# Refining a Minibinder Against a Glycosyltransferase Family 92 Protein

The target is a glycosyltransferase family 92 protein from the mussel *Dreissena polymorpha*, possibly one domain of it.

Target sequence: MPLHNNYNDSYALVQWIELNRLLGAEKFIVYNYSSASNIGIILDMYKQRNIIEVVQWPIPVNDVHYFGQVAALQDCLYRNKHHSEFVVNEDVDEFIIPQKENISTWAQLIDRLNGGAFIFRNSFYLMTSENKTFYNRSFAEMFHLSTLLMSRRERKLWLHKQRSKYIVRTSKATSLMIHEVPTLPSDARETFMSEDDAIVQHFRNSDEHVSTEQAVADVTIRDKYGQQLIANVQRAWENIKR

Starting binder: MSVKEEEKRKVAKGEEYLEKAARGEKLTAEEFVYIIIKLYAEAETKEDKKKAYEKYKKKLSKEIADFLKNIVESYR

The predicted pose of the binder on its target:
């Protein structure tokens, strides 16, 4: 995941790491193109805990954002081919969230599936949070836990490969693209997951291009992960201040 | 086609685009990606990647060589 444009949202970064850990992430590769000094403190804490690896990412070509993201995906794939069975591709504001009540982790989600990559469709959340009480809402507000505060998203998902993200078997892929894995062997093709399986829940800082007319309530993150996310985020911030 | 055969094809494209860069021609993002794949697919260890970097360093612009150096130095 690249950090660019002098990235400085420390609350979003901690939320992204701690929620993805609950989903099954064991290690994070962060490509630091540019970020603020407060982000460096957070990265150092997670690095000391052996949770992240930070790669300095000074791109030598003019198409920095797209080119840098595509190049970082290749580095992530090849750096991890012999150490990790899977790579998960998400931006810092995206979460691949299992939708069924009895499925909590990515391992449970893709168990017994033979695909080379698992592709998930995107839904943007609306920034306007509804005023409903839930466990420790005041903590969520204090630490900007958008995944617990935002409750409504686009009803219709973006089509596959438009804004999709994925989980890929590292042994099956030879290259990665941002929204797809186009080159896979015939016995391990792309598996296009249904909205009933999982959704890329997307918590952008803007409602630009988000349709509000067809919004639906979806508090899956709050219901499945909320209490543990709050506990882990609290612990993470205690470690950062230490 | 097997994963190894497809990887070999991408390594061959990486060599083609490395020669393009060595001629001083401008690369697209995709072409640069194939150079990265070549570097990683041919060299399995940090030491092997350092050797590959040193080999390519002589053929590449300072900007590209510095980028690859940073990747190799950060590799586990």
């Amino acid at each position: 995941m690249p950090l660019h444009n002098n990235y400085n949202d420390s609350y979003a970064l901690v939320q992204w790491i701690e929620l993805n850990r609950l989903l099954g992430a064991e290690k994070f590769i962060v490509y630091n193109y540019s970020s603020a000094s407060n982000i460096g403190i957070i990265l150092d804490m997670y690095k000391q805990r052996n949770i992240i690896e930070v790669v300095q990412w000074p791109i030598p070509v003019n198409d920095v954002h797209y080119f840098g993201q595509v190049a970082a995906l290749q580095d992530c794939l090849y750096r991890n081919k012999h150490h990790s069975e899977f790579v998960v591709n998400e931006d810092v504001d995206e979460f691949i969230i299992p939708q069924k009540e009895n499925i909590s982790t990515w391992a449970q989600l893709i168990d017994r599936l033979n695909g080379g990559a698992f592709i998930f469709r995107n839904s943007f959340y609306l920034m306007t949070s509804e005023n409903k009480t839930f466990y420790n809402r005041s903590f969520a507000e204090m630490f900007h836990l958008s995944t617990l505060l935002m409750s409504r998203r686009e009803r219709k998902l973006w089509l596959h490969k438009q804004r999709s993200k994925y989980i890929v078997r590292t042994s099956k892929a030879t290259s990665l693209m941002i929204h797809e894995v186009p080159t896979l062997p015939s016995d391990a093709r792309e598996t296009f997951m249904s909205e009933d399986d999982a959704i890329v829940q997307h918590f952008r800082n803007s409602d630009e291009h988000v349709s509000t007319e067809q919004a639906v309530a979806d508090v899956t993150i709050r219901d499945k992960y909320g209490q543990q996310l709050i506990a882990n985020v609290q612990r993470a911030w205690e470690n950062i201040k230490r | 086609m097997s994963v190894k055969e497809e990887e070999k094809r991408k390594v061959a494209k990486g060599e083609e685009y490395l020669e393009k860069a060595a001629r001083g021609e401008k690369l697209t993002a995709e072409e640069f990606v194939y150079i990265i794949i070549k570097l990683y697919a041919e060299a399995e260890t940090k030491e092997d990647k350092k050797k590959a970097y040193e080999k390519y360093k002589k053929k590449l612009s300072k900007e590209i060589a510095d980028f690859l150096k940073n990747i190799v130095e950060s590799y586990r």

Every structure and every binding outcome described here was computed, and no experiment has yet tested any of them.

## 1. Tyr40→Arg

This variant replaced the tyrosine at position 40, on the binder's second helix, with arginine. It was expected to be a far weaker binder than the starting design, which remained the baseline. Tyr40 had hydrogen-bonded to the target's Asp75 and rested against Asp75 and Tyr78. The model could not place Arg40 reliably, so no replacement contacts can be read from it. A likely reason is the loss of an aromatic ring that had suited Tyr78.

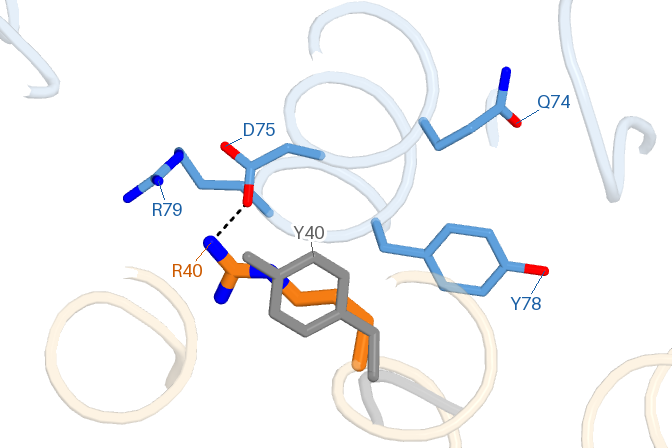
Close-up of Tyr40→Arg, with the old side chain in gray, the new one in orange and the target's Gln74, Asp75, Tyr78 and Arg79 in blue. Here and below, any dashes link polar atoms that lie close in one sampled model; the text follows the consensus of the predictions, so the two can differ.

## 2. Glu6→Ile + Lys10→Arg

Two mutations were made together on the binder's first helix. Computed binding was about level with the baseline, and neither was carried forward. Glu6 had touched the target's Thr174 and Thr183; Ile6 kept only Thr174. Lys10 had hydrogen-bonded to Thr174 and Ser175, whereas Arg10 lost both bonds and kept a contact with Thr183. Elsewhere, the binder's Phe67 let go of the target's Pro58. The contacts alone would suggest a loss, so they do not explain the near tie.

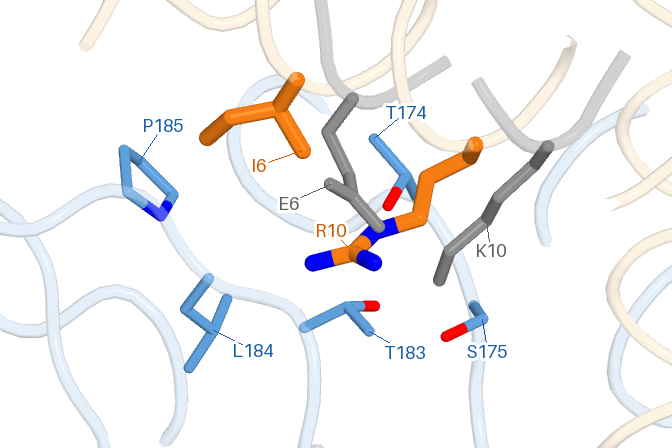
Close-up of Glu6→Ile and Lys10→Arg, with the target's Thr174, Ser175, Thr183, Leu184 and Pro185.

## 3. Arg76→Pro

Here the binder's last residue, in the loop after its fourth helix, changed from arginine to proline. The variant was a better predicted binder and became the new baseline. Arg76 had sat near the target's Lys27, positive charge facing positive charge. Pro76 carries no side-chain charge and only grazed the target's Arg79. Removing that repulsion probably helped. Contacts also changed farther away: the binder's Phe67 reached Val64 and Gly68 but left Trp57, which Asn70 now touched, while Val3 lost Pro185 and Glu6 lost Thr183.

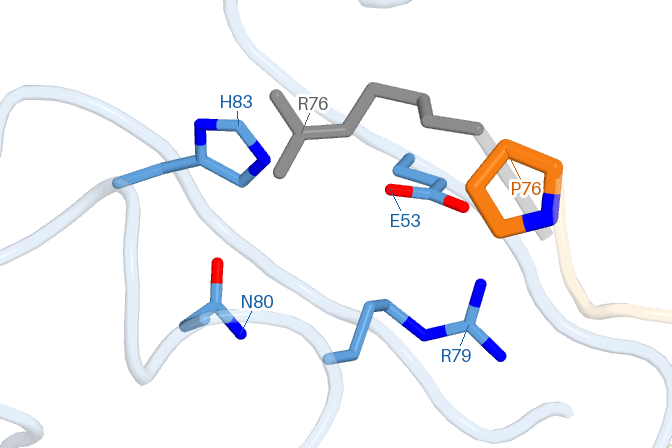
Close-up of Arg76→Pro, with the target's Glu53, Arg79, Asn80 and His83.

## 4. Thr28→Leu + Ile36→Gln

This pair altered the loop before the second helix and a position on that helix facing the target. Predicted affinity hardly moved, and the baseline stayed as it was. Thr28 had made only slight contact with the target's Phe67, and Leu28 made none that lasted. Ile36 had lain against Ala71 and Gln74; Gln36 kept both and added a side-chain hydrogen bond to the backbone of Ala71. The whole binder also shifted, trading contacts elsewhere. The new polar bond may have offset the lost greasy surface, but the paired design leaves this open.

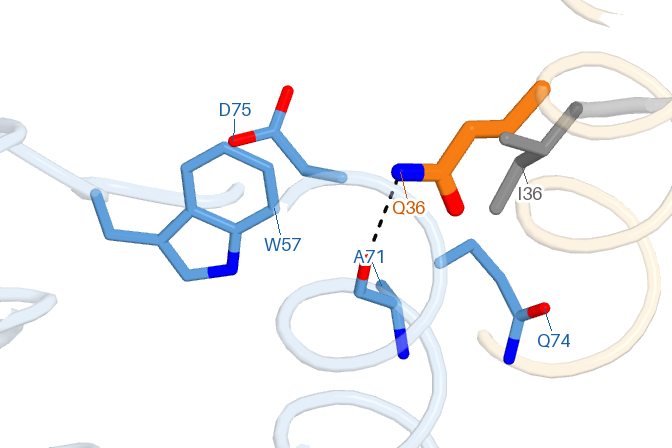
Close-up of Ile36→Gln, with the target's Trp57, Ala71, Gln74 and Asp75.

## 5. Ile64→Gln

A single mutation on the fourth helix swapped a nonpolar side chain for a polar one. Computed binding went down, so isoleucine was retained. Ile64 had touched the target's Phe67, while Gln64 held no steady contact with the target. On the first helix, Val3 gained Lys172 and Pro185 and Glu6 gained Thr183, yet these did not rescue the prediction. The simplest inference is that a polar side chain was a poor partner for the aromatic Phe67.

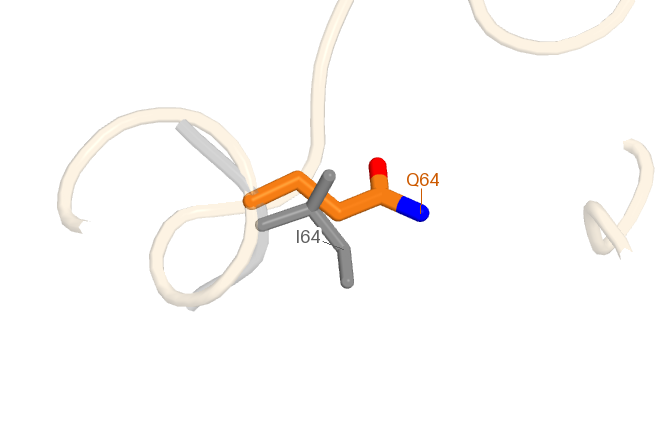
Close-up of Ile64→Gln, with the old binder laid onto the new pose.

## 6. Val33→Leu

Position 33 lies on the second helix, against the target's helix around Val70 and Gln74. With leucine there, the variant was a poorer predicted binder, and valine stayed in the baseline. Both side chains touched the same two residues, Val70 and Gln74, so the local contacts do not show what went wrong. Around them, Ile36 lost Gln74 and Ile64 lost the target's Phe67, while the binder's Phe67 regained Trp57 and Pro58. The bulkier leucine may have fitted less comfortably.

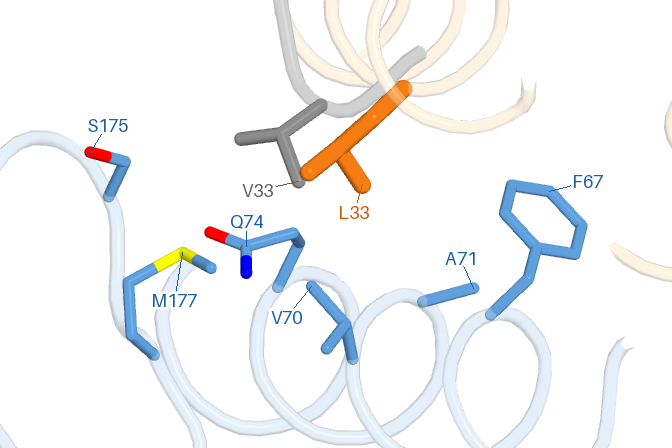
Close-up of Val33→Leu, with the target's Phe67, Val70, Ala71, Gln74, Ser175 and Met177.

## 7. Glu31→Met + Val33→Ser

Both mutations fell on the second helix. Together they were expected to make a stronger binder, and both entered the baseline. Neither Glu31 nor Met31 held a steady contact with the target. Val33 had touched Val70 and Gln74; Ser33 kept Gln74 and formed a side-chain hydrogen bond to the backbone of Ala71. The binder shifted as well, with Val3 gaining Lys172 and Pro185 while Ala29 and Phe32 lost the target's Phe67. The small, polar serine may have suited this spot, but the gain cannot be assigned to either mutation alone.

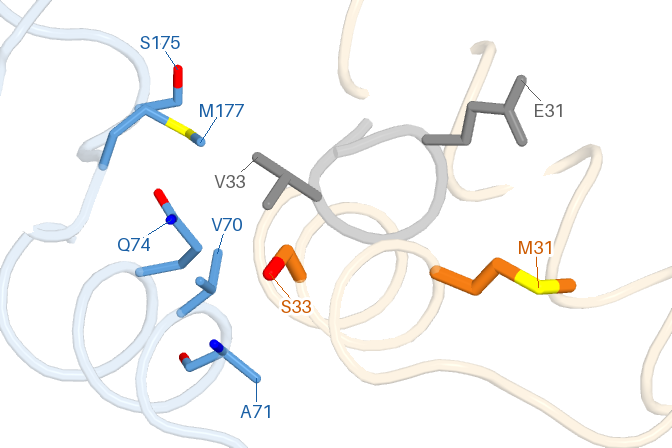
Close-up of Glu31→Met and Val33→Ser, with the target's Val70, Ala71, Gln74, Ser175 and Met177.

## 8. Ser33→Thr + Ile37→Leu

The next variant changed the new serine and a nearby isoleucine on the same helix. Predicted affinity fell sharply, and both changes were dropped. Thr33 preserved the hydrogen bond to the backbone of Ala71 and even touched more of the target, adding Val70 and Ala71 to Gln74. Leu37 kept Gln74 but exchanged Tyr78 for Ser175. Losing Ile37's contact with the aromatic Tyr78 may have contributed, though the two mutations were never separated.

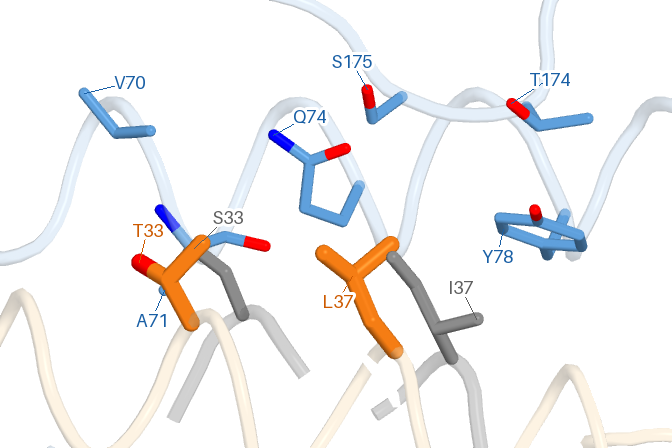
Close-up of Ser33→Thr and Ile37→Leu, with the target's Val70, Ala71, Gln74, Tyr78, Thr174 and Ser175.

## 9. Glu6→Asp + Lys10→His

This variant returned to two first-helix positions, with a shorter acid at 6 and histidine at 10. It was expected to be a weaker binder, and the baseline kept Glu6 and Lys10. Asp6 held on to the target's Thr174 but lost Thr183. His10 reproduced the contacts of Lys10, including the hydrogen bond to Thr174. Tyr75, far along the chain, lost Arg79. These modest changes do not settle the cause, especially as an earlier variant also lost the contact between position 6 and Thr183 at little predicted cost.

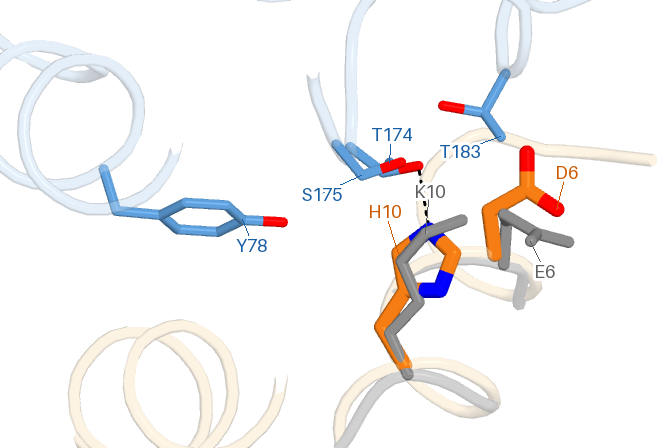
Close-up of Glu6→Asp and Lys10→His, with the target's Tyr78, Thr174, Ser175 and Thr183.

## 10. Ser74→Asp

Near the end of the fourth helix, serine gave way to aspartate. Computed binding was essentially unchanged, and serine remained. Ser74 had hydrogen-bonded to the target's Arg79 through both its backbone and its side chain; Asp74 kept only the backbone bond. Asn70 also lost its side-chain hydrogen bond to the backbone of Gln56. An acid beside a positively charged arginine is a reasonable match, which may have balanced these losses.

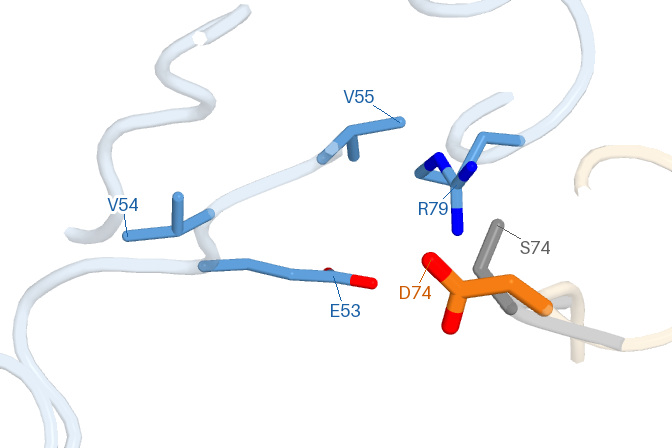
Close-up of Ser74→Asp, with the target's Glu53, Val54, Val55 and Arg79.

## 11. Tyr40→Arg

The first mutation was tried again, now on the improved baseline. The variant was once more a poorer predicted binder, and tyrosine stayed. This time the side chain could be placed: Arg40 formed a salt bridge with the target's Asp75 and still touched Tyr78, but it also sat near Arg79, another positive charge. That repulsion may have outweighed the salt bridge. A new contact between Ile36 and Trp57 did not make up the difference.

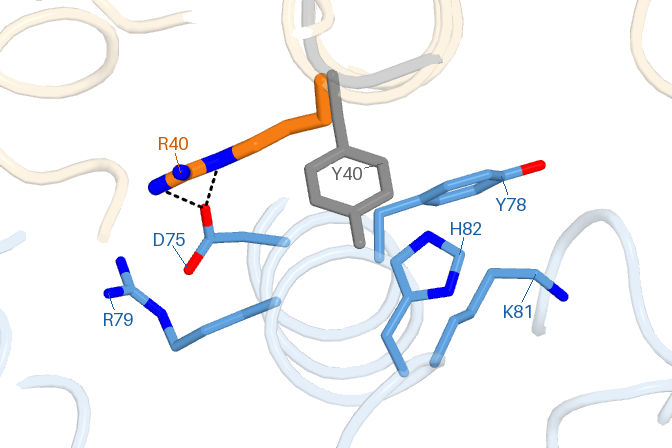
Close-up of Tyr40→Arg on the later baseline, with the target's Asp75, Tyr78, Arg79, Lys81 and His82.

## 12. Thr28→Met + Ser74→Val

One mutation lay in the loop before the second helix, the other near the end of the fourth. Together they were expected to bind far more weakly, and neither was kept. Thr28 had only brushed the target's Val61, whereas Ser74 had supplied two hydrogen bonds to Arg79. Neither new side chain could be placed reliably, so the new contacts are unknown. Valine's side chain cannot hydrogen-bond, a plausible drawback beside Arg79, but the pairing prevents a firm verdict.

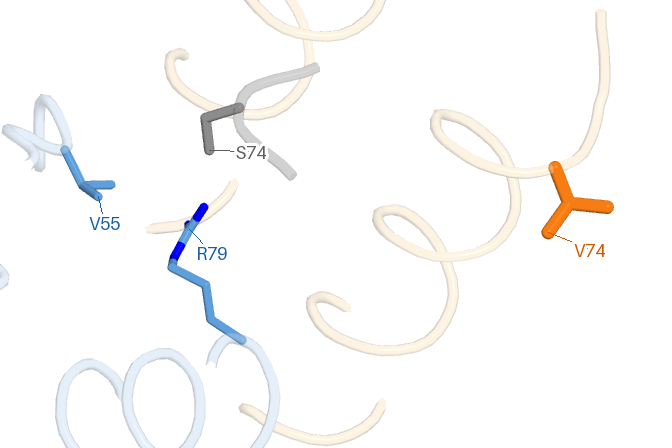
Close-up of Ser74→Val laid onto the earlier design's pose, with the target's Val55 and Arg79.

## 13. Tyr75→Phe

In the loop after the fourth helix, this mutation removed one hydroxyl group and left the ring. Computed binding went up, and Phe75 joined the baseline. Tyr75 had rested against the target's Arg79, yet Phe75 made no steady contact with the target at all. The gain therefore has no explanation in the contacts.

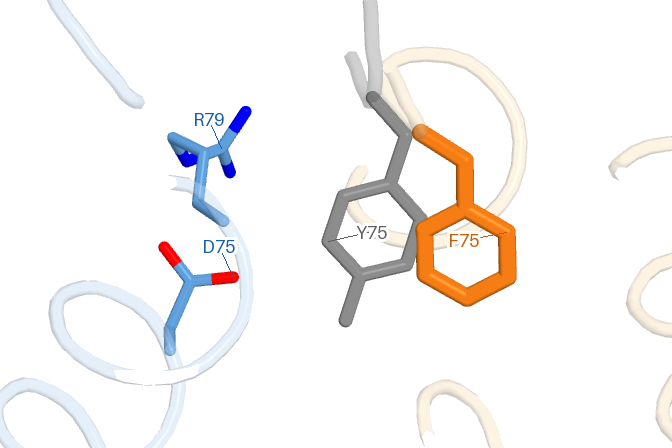
Close-up of Tyr75→Phe, with the target's Asp75 and Arg79.

## 14. Ala43→Val

Position 43 sits in the loop after the second helix, away from the interface. Adding bulk there gave a weaker predicted binder, so alanine stayed. Neither Ala43 nor Val43 steadily touched the target, and no other contact change accounts for the drop. An effect within the binder itself is possible but not shown.

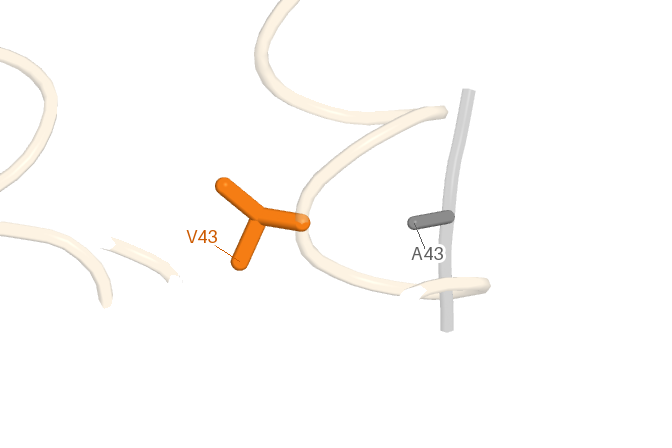
Close-up of Ala43→Val, with the old binder laid onto the new pose.

## 15. Glu7→Asp

This first-helix mutation kept the negative charge but shortened the side chain. The variant was expected to be a much weaker binder, and the baseline was unchanged. Glu7 had touched the target's Thr174; Asp7 instead hydrogen-bonded to Tyr78. Val3 moved from Lys172 to Thr174. With charge preserved, the shorter reach is the likeliest culprit, and the new hydrogen bond evidently did not compensate in the prediction.

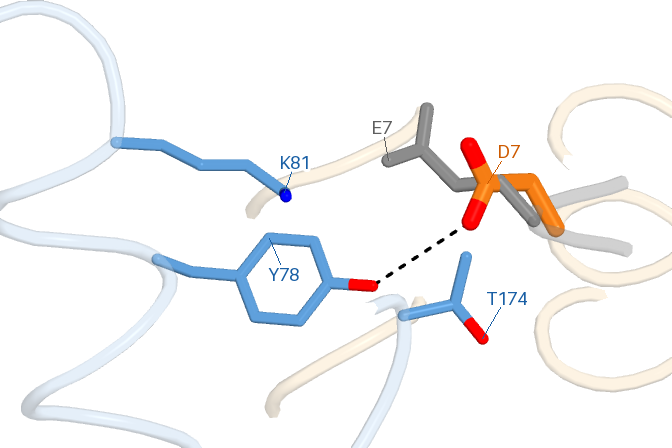
Close-up of Glu7→Asp, with the target's Tyr78, Lys81 and Thr174.

## 16. Ser33→Phe

Finally, the small serine on the second helix became a large aromatic residue. Predicted affinity dropped steeply, and Ser33 was retained. Its side chain had hydrogen-bonded to the backbone of Val70 and Ala71 while touching Gln74. Phe33 lost those bonds but touched Val70, Gln74, Ser175 and Met177. More contact did not mean better predicted binding; the ring was probably too large and nonpolar for this spot. Tyr40 also lost Arg79.

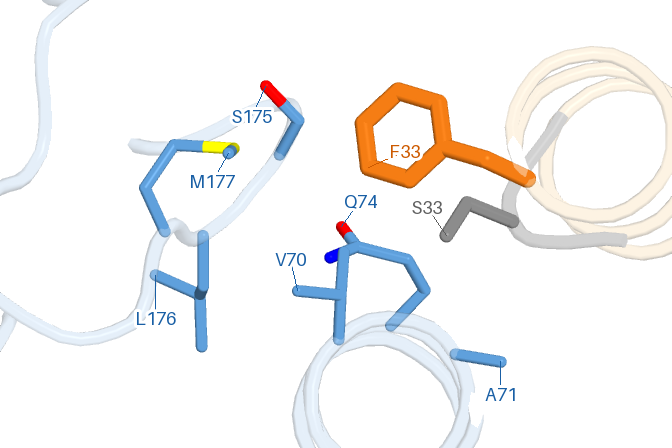
Close-up of Ser33→Phe, with the target's Val70, Ala71, Gln74, Ser175, Leu176 and Met177.

## The Final Design

The best design overall was the baseline reached with Tyr75→Phe. It combined Glu31→Met, Val33→Ser, Tyr75→Phe and Arg76→Pro, and was expected to be a far stronger binder than the starting design.

Final binder: MSVKEEEKRKVAKGEEYLEKAARGEKLTAEMFSYIIIKLYAEAETKEDKKKAYEKYKKKLSKEIADFLKNIVESFP

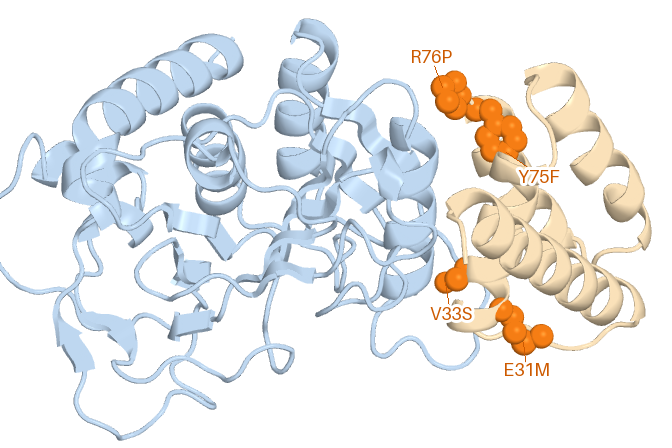
The whole final complex, with the target in pale blue, the binder in pale orange and the side chains that differ from the start as orange spheres.

## What This Target Wants From a Binder

The predictions favor a second helix that lies against the target's Ala71, Gln74, Asp75 and Tyr78. Tyrosine was preferred at position 40, where arginine fared worse twice. Position 33 favored small, polar serine over bulky leucine or phenylalanine, although serine arrived with Met31 and threonine was tested only alongside Leu37. Ile36 and Ile37 supply nonpolar contact; glutamine at 36 was tolerated in a pair.

On the fourth helix, the binder's Phe67 covers Trp57 through Pro60, a role never tested by mutation. Position 64 favored a nonpolar side chain. Ser74 bonds to Arg79; aspartate was an acceptable substitute, while valine failed only as part of a pair. At the chain's end, the predictions favor avoiding positive charge near Lys27.

On the first helix, glutamate at 7 was clearly preferred to aspartate. Positions 6 and 10 meet the threonines at 174 and 183, but their paired tests support no strict rule. Two wider cautions follow: extra contacts did not guarantee stronger predicted binding, and residues away from the interface, such as Ala43, still mattered.